Mutating an antibody Fv against a peptidase inhibitor family I36 protein from Streptomyces zaomyceticus

Target (residues unprefixed): MPWPPLAALAALTAAGLGLSTFLNGPDEPPASTAAGYERCAPRFVCFFSGSGGRGEMCAWEHDDAVWSEGDRACDWARKAAPRSVFDNGGADPKGFVHVAHFAANDFEDALGCVPRGARRDLALARPITSHIWATDC

Starting Fv (heavy chain H: and light chain L:, each numbered sequentially): VH: QVQLVQSGAEVAKPGTSVKLSCKASGYTLTWQLTQWVKQRPGQGLEWIGTIDPVLGEIGYAQKFQGKATLTADKSSKTVYMHLSSLASEDSAVYYCARETRRGTPDFDYWGQGTSVTVSS VL: DIVMTQSHLSMSTSLGDPVSITCKASQDDDVYYAWYQQKPGQSPRRLIYSDSSRIIGVPDRFTGSGAGTDFTFTISSVQAEDLAVYYCQQESKFLSTFGGGTKLEIK

Co-folded model of the target and the binder:
């Protein structure tokens, strides 16, 4: 009754795409093949300008007290609230597996908290300017 | 380079209190966890408690509940420990240390210690 | 609070020899452990965290291992500067305990 499983379509794409994704470097993740949330590497929390993990991405392994500054500056987020988030941080020996996020620098003016492993659309009224890893939501 | 600078030595009478400080200089890690550790002369290390200066969570060893009170001031990059009802067994060196919340590798930052002497 | 027991108060060893220091927790809290060094007259220094990970700058001769309630700290080839007291600690953000310490003496 149903047409062939998606594996048949994947086989066609795998033959065409598999060589191109690994020609740029042996250890670099194939970011060009990721869609949506899959762009968020393990041990990171990632915020996205679009829903469902779409659009521009900013990613952090650590806390960030000022999103607009430093090596991990998240420029698109200066004027716009993120539309989705993925907490891909995983386990932590001290239990810091959730992400609290804030409307002001230095972890002031709490906006929300992302539980471990959550992939969520966000409906924030204001931009995020800082986040910190937390043990509880 | 990160440095933790602790307040100077204290000499206090029994039944009084002291407030010790631990200040980070030259870094952005003022939001990291701070643990406090006691060491009496010739003795081992005793964990007193740990404070999260951002989210406000504090844990104490059972022995130090009611004896020690941890507070933090993010704007001055300083964590404080208040010791109450001082007695001779409170005479010790008190260390502070900052711990990374999350991330690798983990750096180890310790203060130089503050000597507290309780004498009549 | 749990009890962390280091069964040897002191150990003597020769330069270049391996040494292992043990630590036992009174119960398995499913948490991680750290190892500290304190040289005479100095502040403590963490060497090992999360059971087996070295702090940046700690030499490879220092290793940690173990699981459950039994933990071991090993110096693969003892050097003169390793004269110190070594402590284990239950690693937790808001509940912790140190072991009693093991003094390493070098002949």
């Amino acid at each position: 009754m149903p047409w062939p499983p998606l594996a048949a379509l994947a086989a066609l794409t795998a033959a065409g795409l598999g060589l191109s994704t690994f020609l740029n470097g042996p250890d670099e993740p194939p970011a060009s093949t990721a869609a949506g949330y899959e762009r968020c590497a393990p041990r990171f929390v990632c915020f996205f300008s679009g829903s469902g993990g779409r659009g521009e991405m900013c990613a952090w392994e650590h806390d960030d007290a000022v999103w607009s500054e430093g090596d991990r500056a998240c420029d698109w987020a200066r004027k716009a609230a993120p539309r989705s988030v993925f907490d891909n941080g995983g386990a932590d020996p001290k239990g810091f597996v959730h992400v609290a996020h804030f409307a002001a620098n230095d972890f002031e003016d709490a906006l929300g908290c992302v539980p471990r492993g959550a992939r969520r659309d966000l409906a924030l009224a204001r931009p995020i300017t800082s986040h910190i890893w937390a043990t509880d939501c | 380079q990160v440095q933790l600078v602790q307040s100077g030595a204290e000499v206090a009478k029994p039944g009084t209190s002291v407030k010790l400080s631990c200040k980070a200089s030259g870094y952005t890690l003022t939001w990291q966890l701070t643990q406090w550790v006691k060491q009496r002369p010739g003795q081992g290390l005793e964990w007193i408690g740990t404070i999260d200066p951002v989210l406000g969570e504090i844990g104490y060893a059972q022995k130090f509940q009611g004896k020690a009170t941890l507070t933090a001031d993010k704007s001055s990059k300083t964590v404080y420990m208040h010791l109450s009802s001082l007695a001779s067994e409170d005479s010790a060196v008190y260390y502070c240390a900052r711990e990374t919340r999350r991330g690798t590798p983990d750096f180890d930052y310790w203060g130089q210690g503050t000597s507290v002497t309780v004498s009549s | 609070d749990i009890v962390m027991t280091q069964s040897h108060l002191s150990m003597s060893t020769s330069l270049g020899d391996p040494v292992s220091i043990t630590c036992k927790a009174s119960q398995d809290d499913d948490v991680y452990y750290a190892w500290y060094q304190q040289k005479p007259g100095q502040s403590p220094r963490r060497l090992i965290y999360s059971d087996s990970s070295r702090i940046i700058g700690v030499p490879d001769r220092f290793t940690g291992s173990g699981a459950g309630t039994d933990f071991t700290f090993t110096i693969s080839s003892v050097q003169a500067e390793d004269l110190a007291v070594y402590y284990c600690q239950q690693e937790s953000k808001f509940l912790s305990t140190f072991g009693g310490g093991t003094k390493l003496e070098i002949k």

All structures and binding effects here are a prediction model's best guesses, not measurements.

1. H:R101W/L:K93M. In CDR-H3, H:Arg101 packs against Phe96 and Ile132 and hydrogen-bonds to the Trp133 backbone; L:Lys93 touches Lys94. Relative to the parent sequence, this mutant is likely very detrimental to binding. No reliable complex emerges, and either mutation could be responsible.

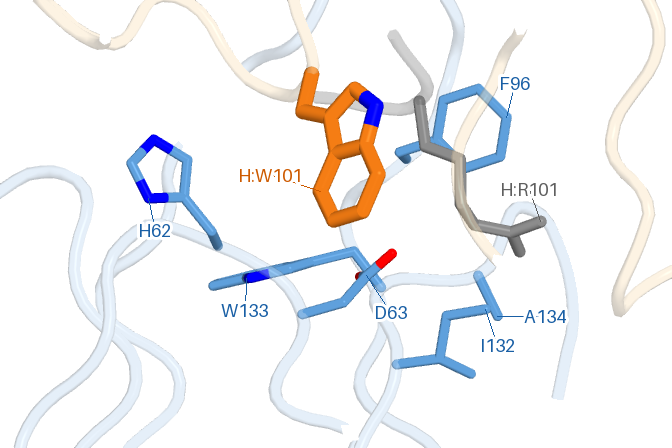
H:R101W near Phe96, Ile132 and Trp133, with the old side chain gray, the new one orange and target residues blue. Here and below, any dashes link polar atoms that lie close in one sampled model; some don't hold up in repeat predictions, and the text doesn't count them.

2. H:V54M/H:R102N/L:Y32M. H:Val54 contacts Phe107 and Ile132, and L:Tyr32 contacts Pro93. H:Arg102 lies against Asp92 and Trp133 and hydrogen-bonds to the Gly89, Ala91 and Phe96 backbones. With these mutations, the target is expected to find the Fv a far looser partner. The model cannot place it confidently, perhaps because asparagine is too short to reach those backbone groups.

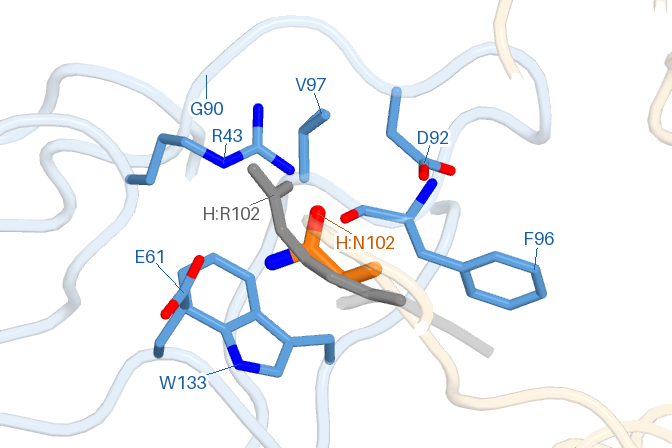
H:R102N with Asp92, Phe96 and Trp133.

3. H:W31K/H:T104G. H:Trp31 in CDR-H1 rests on Phe107, while H:Thr104 grazes Arg43, Glu61 and His62. The predicted outcome is a complex of about unchanged stability. H:Lys31 keeps the Phe107 contact and forms a salt bridge with Asp106, and the H:Gly104 backbone hydrogen-bonds to His62. An aromatic ring seems dispensable at H:31. The parent sequence stays.

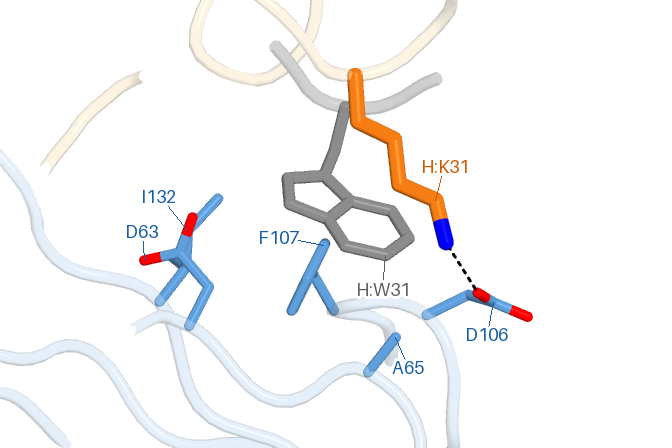
H:W31K with Asp106 and Phe107.

4. H:R101W/L:S50I. H:Arg101 lies against Phe96 and Ile132, whereas L:Ser50 only brushes Pro93. The predicted affinity is severely compromised, with no dependable binding geometry. H:R101W is shared with mutant 1, suggesting that a rigid indole cannot replace arginine's flexible stem and polar tip.

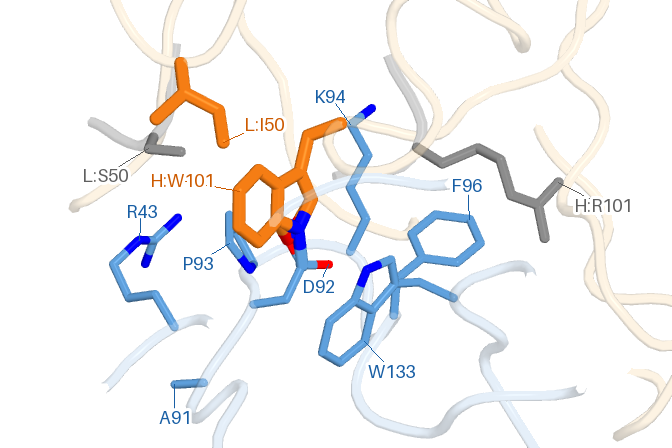
H:R101W/L:S50I with Pro93, Phe96 and Trp133.

5. H:W31F/H:R102W. These replace H:Trp31, on Phe107, and H:Arg102, which bonds to the backbone around Gly89. This mutant is predicted to bind more loosely than the parent sequence. H:Phe31 touches Asp106 and Phe107, and H:Trp102 touches Glu61, His62 and Trp133. Packing apparently does not repay the loss of arginine's hydrogen bonds.

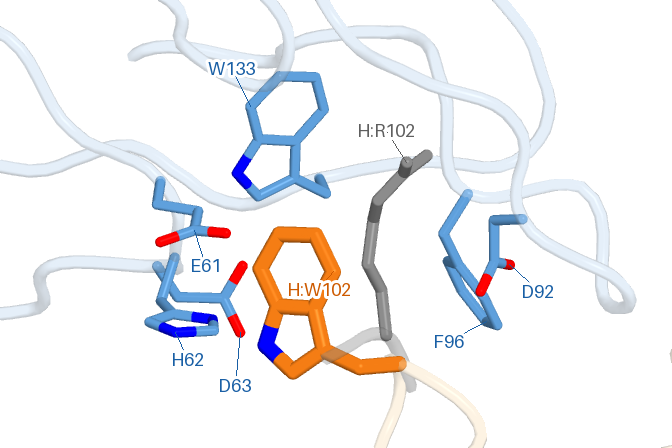
H:R102W with Glu61, His62 and Trp133, the old binder superposed on the new pose.

6. H:R101Y/H:G103T. H:Arg101 combines hydrophobic packing with its bond to Trp133; H:Gly103 skims Arg43 and His62. The pair is likely highly detrimental to binding. The complex is not confidently modelled. Another aromatic at H:101 may fit poorly, though threonine could also restrict the loop.

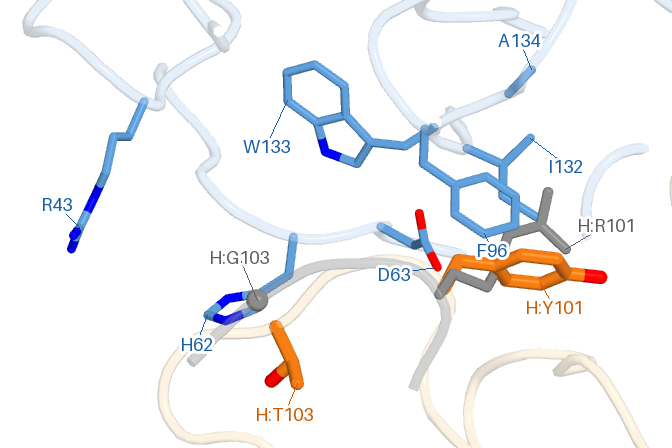
H:R101Y/H:G103T with His62, Phe96, Ile132 and Trp133.

7. H:W31K/H:V54Y/H:R101N. H:Trp31 and H:Val54 both meet Phe107, and H:Val54 and H:Arg101 both meet Ile132. If these mutations are introduced, the target should find a much looser partner, according to the model. No convincing pose results. Since mutant 3 tolerates H:Lys31, suspicion falls on the bulky H:Tyr54 or the short H:Asn101.

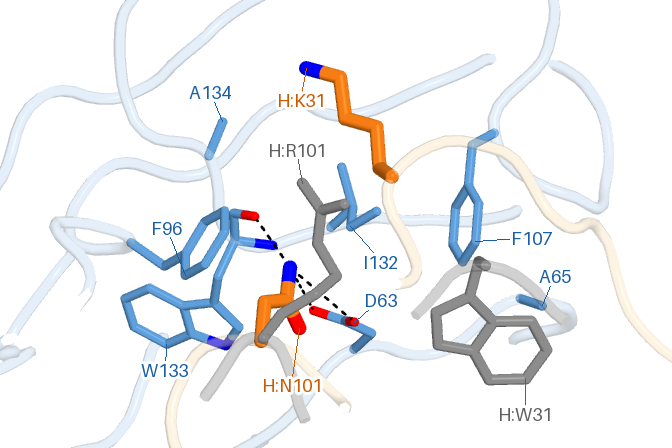
H:R101N/H:W31K with Phe96, Phe107 and Ile132.

8. H:W31Q/H:P105E. H:Trp31 packs against Phe107, and H:Pro105 has no persistent target contact. The computed outcome is a more stable complex. H:Gln31 hydrogen-bonds to Asp63 while touching Phe107 and Ile132, and H:Glu105 forms a salt bridge with Lys94. Either new polar pairing could explain the gain. This mutant becomes the parent sequence.

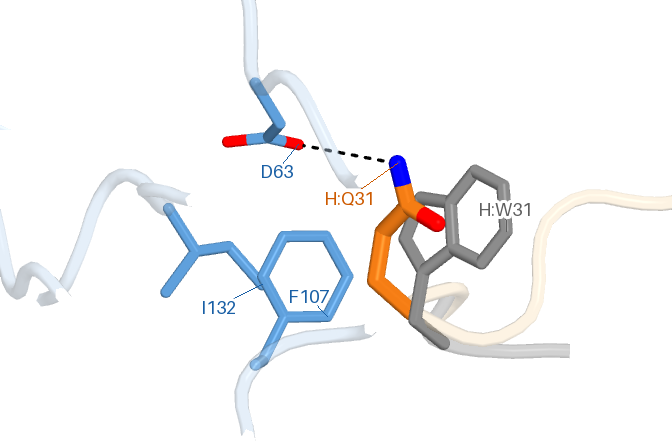
H:W31Q with Asp63, Phe107 and Ile132, the old binder superposed on the new pose.

9. H:E99K/H:E105Y/L:I56L. H:Glu99 and H:Glu105 both form salt bridges with Lys94; L:Ile56 makes no steady contact. Predicted affinity is heavily compromised. None of the new residues engages the target consistently. Removing both carboxylates and adding a positive charge probably makes the site inhospitable to Lys94.

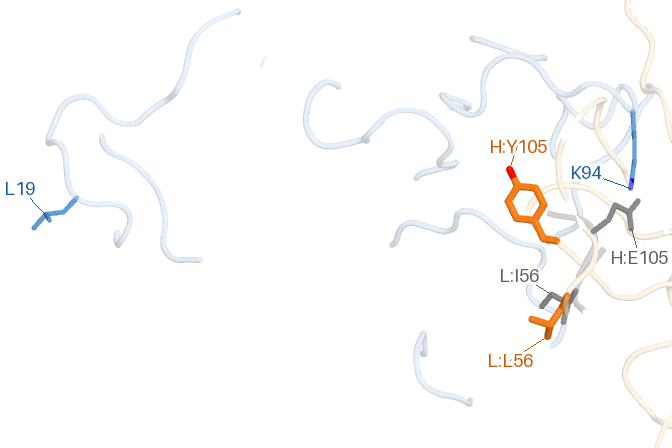
H:E105Y/L:I56L with Leu19 and Lys94.

10. L:V31N/L:F94Q. L:Val31 has no lasting contact, while L:Phe94 in CDR-L3 rests on Thr135. The mutant is modelled as binding more loosely. Neither amide finds a partner, H:Gln31 and H:Leu55 lose Ile132, and H:Glu57 comes near the like-charged Asp136. These changes plausibly outweigh a new contact between L:Ser50 and Pro93.

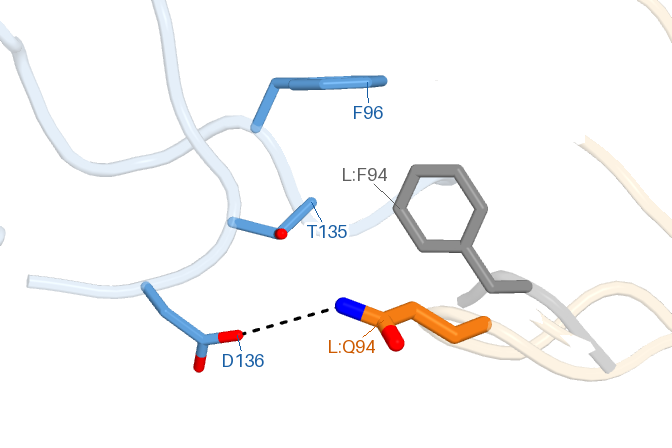
L:F94Q with Phe96, Thr135 and Asp136.

11. H:L33Y/H:L55V/L:F94Y. H:Leu33 touches Phe96, H:Leu55 covers Ile132 and Ala134, and L:Phe94 meets Thr135. The combination is likely detrimental to binding. Both tyrosines contact Phe96, and H:Tyr33 hydrogen-bonds to Lys94, but H:Val55 loses hold of the target, perhaps for lack of reach. The hydrogen bonds from H:Glu57 to Thr135 and H:Arg101 to Trp133 also disappear.

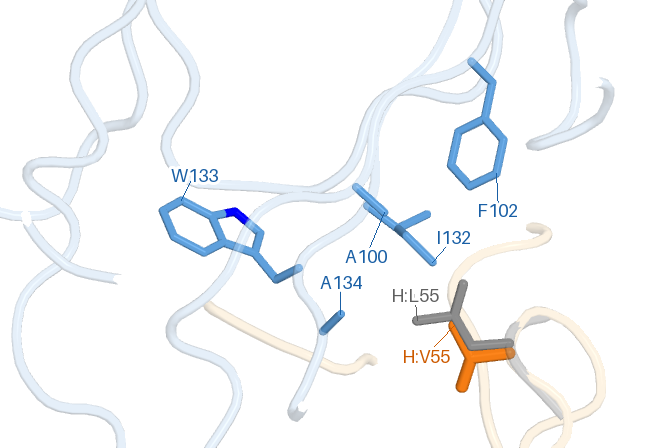
H:L55V with Ile132, Trp133 and Ala134.

12. H:L33M/H:E57L/H:G103K. H:Leu33 contacts Phe96, H:Glu57 hydrogen-bonds to Thr135, and H:Gly103 grazes Asp92. With these built in, the target is predicted to find a tighter partner. The pose shifts: H:Met33, H:Leu55 and H:Leu57 surround Phe96, and H:Gln31 bonds to Asp106. H:Lys103 packs against Pro93, albeit near the like-charged Lys94. Better burial of Phe96 may offset losses such as the salt bridge from H:Lys74 to Glu108. All three mutations enter the parent sequence.

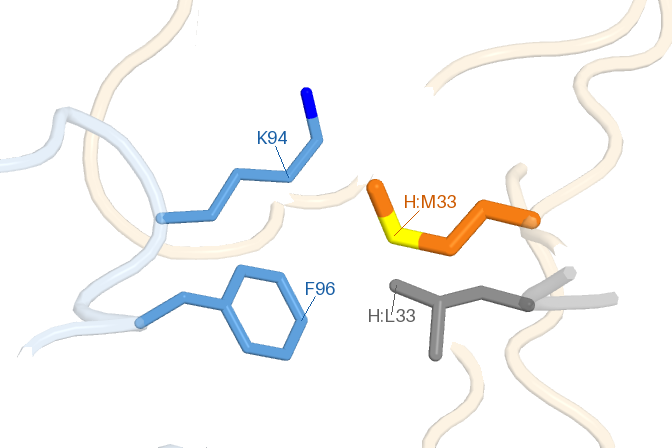
H:L33M with Lys94 and Phe96.

13. H:R102Y. H:Arg102 now hydrogen-bonds to the Gly89, Gly90 and Phe96 backbones and packs against Asp92 and Trp133. The predicted outcome is a greatly destabilized complex, with no trustworthy pose. This lone mutation isolates the importance of H:Arg102. Its guanidinium can donate several hydrogen bonds at once, which tyrosine, tryptophan and asparagine presumably cannot reproduce here.

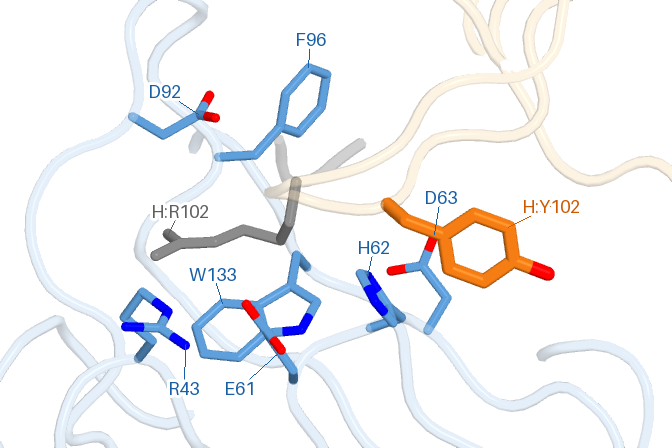
H:R102Y with Asp92, Phe96 and Trp133.

14. L:F94Q. In the current pose, L:Phe94 lies against Lys94 and Phe96. Predicted affinity is improved. L:Gln94 hydrogen-bonds to the Lys94 backbone, as does the H:Thr100 backbone to Lys94, and L:Tyr32 bonds to Asp92. Unlike in mutant 10, glutamine finds a partner, probably because of the shifted pose, although L:V31N is also absent. The mutation joins the parent sequence.

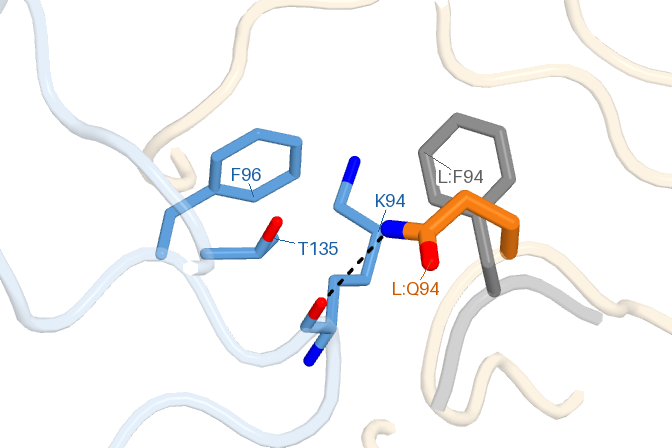
L:F94Q with Lys94, Phe96 and Thr135.

15. H:L55F/H:T104D/L:S92Y. H:Leu55 contacts Phe96, Ile132 and Ala134; H:Thr104 and L:Ser92 only brush His62 and Pro93, respectively. This mutant is expected to bind far more loosely. H:Phe55 trades Phe96 for Ala100, H:Asp104 finds no partner, and L:Tyr92 meets Lys94 and Gly95. H:Leu57 leaves Phe96, and the bonds from L:Tyr32 to Asp92 and L:Lys93 to Pro93 break. Added bulk may displace the target's loop.

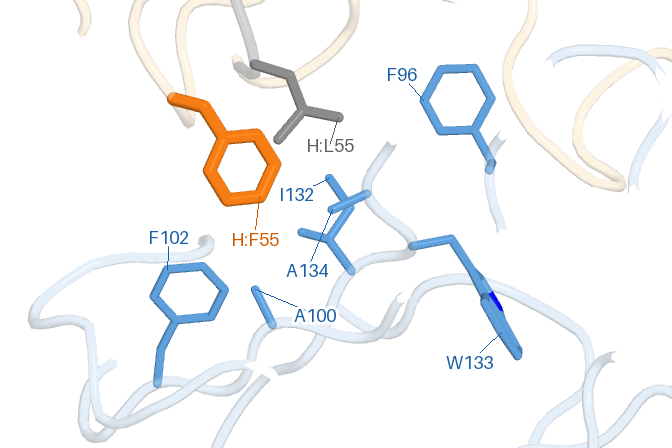
H:L55F with Phe96, Ala100, Ile132 and Ala134.

16. H:L55F/H:T100G/L:Y32A. H:Leu55 helps enclose Phe96, and the H:Thr100 backbone bonds to Lys94. L:Tyr32 lies along Asp92, Pro93 and Lys94, hydrogen-bonding to Asp92. The mutations are likely strongly detrimental to binding. H:Gly100 keeps its backbone bond, but L:Ala32 retains only Pro93, and L:Arg46 approaches the like-charged Lys94. H:Phe55 and H:Leu57 again miss Phe96, implicating H:L55F without isolating it.

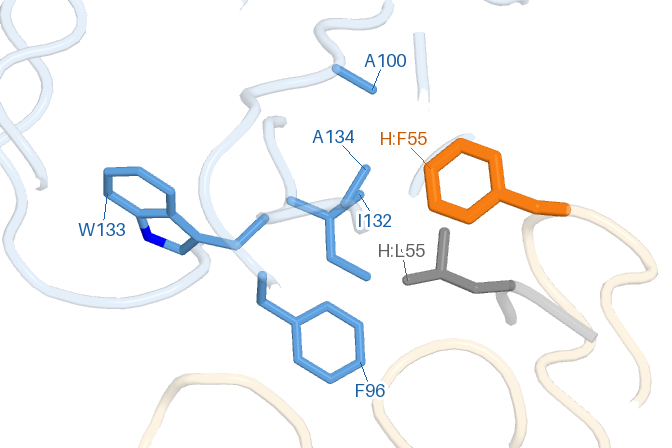
H:L55F with Phe96, Ile132 and Ala134.

The best design is mutant 14, carrying H:W31Q/H:L33M/H:E57L/H:G103K/H:P105E/L:F94Q. It has a confidently modelled interface and is predicted to bind far better than the starting Fv.

Final sequence: VH: QVQLVQSGAEVAKPGTSVKLSCKASGYTLTQQMTQWVKQRPGQGLEWIGTIDPVLGLIGYAQKFQGKATLTADKSSKTVYMHLSSLASEDSAVYYCARETRRKTEDFDYWGQGTSVTVSS VL: DIVMTQSHLSMSTSLGDPVSITCKASQDDDVYYAWYQQKPGQSPRRLIYSDSSRIIGVPDRFTGSGAGTDFTFTISSVQAEDLAVYYCQQESKQLSTFGGGTKLEIK

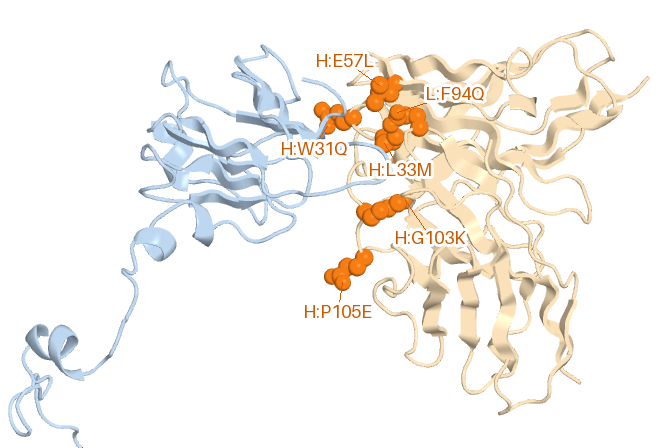
The final complex, with the target pale blue, the binder pale orange and mutated side chains as orange spheres.

The predictions favor arginine at H:102, bonding to the Gly89 and Phe96 backbones, and at H:101, packing against Phe96 and Ile132 and pairing with Asp63. Evidence for H:101 comes only from combined mutations. They also favor medium-sized aliphatic side chains over the hydrophobic patch: H:Met33, H:Leu55 and H:Leu57 around Phe96, and H:Val54 on Phe107 and Ile132.

The polar edges appear to want hydrogen-bonding partners: H:Gln31 for Asp106, L:Tyr32 for Asp92, and L:Gln94 for the Lys94 backbone. Acidic residues suit the Lys94 side chain, whose salt bridge in the final model is with L:Glu91. The predictions argue against replacing either arginine, putting valine or phenylalanine at H:55, truncating L:Tyr32, or stripping negative charge from around Lys94.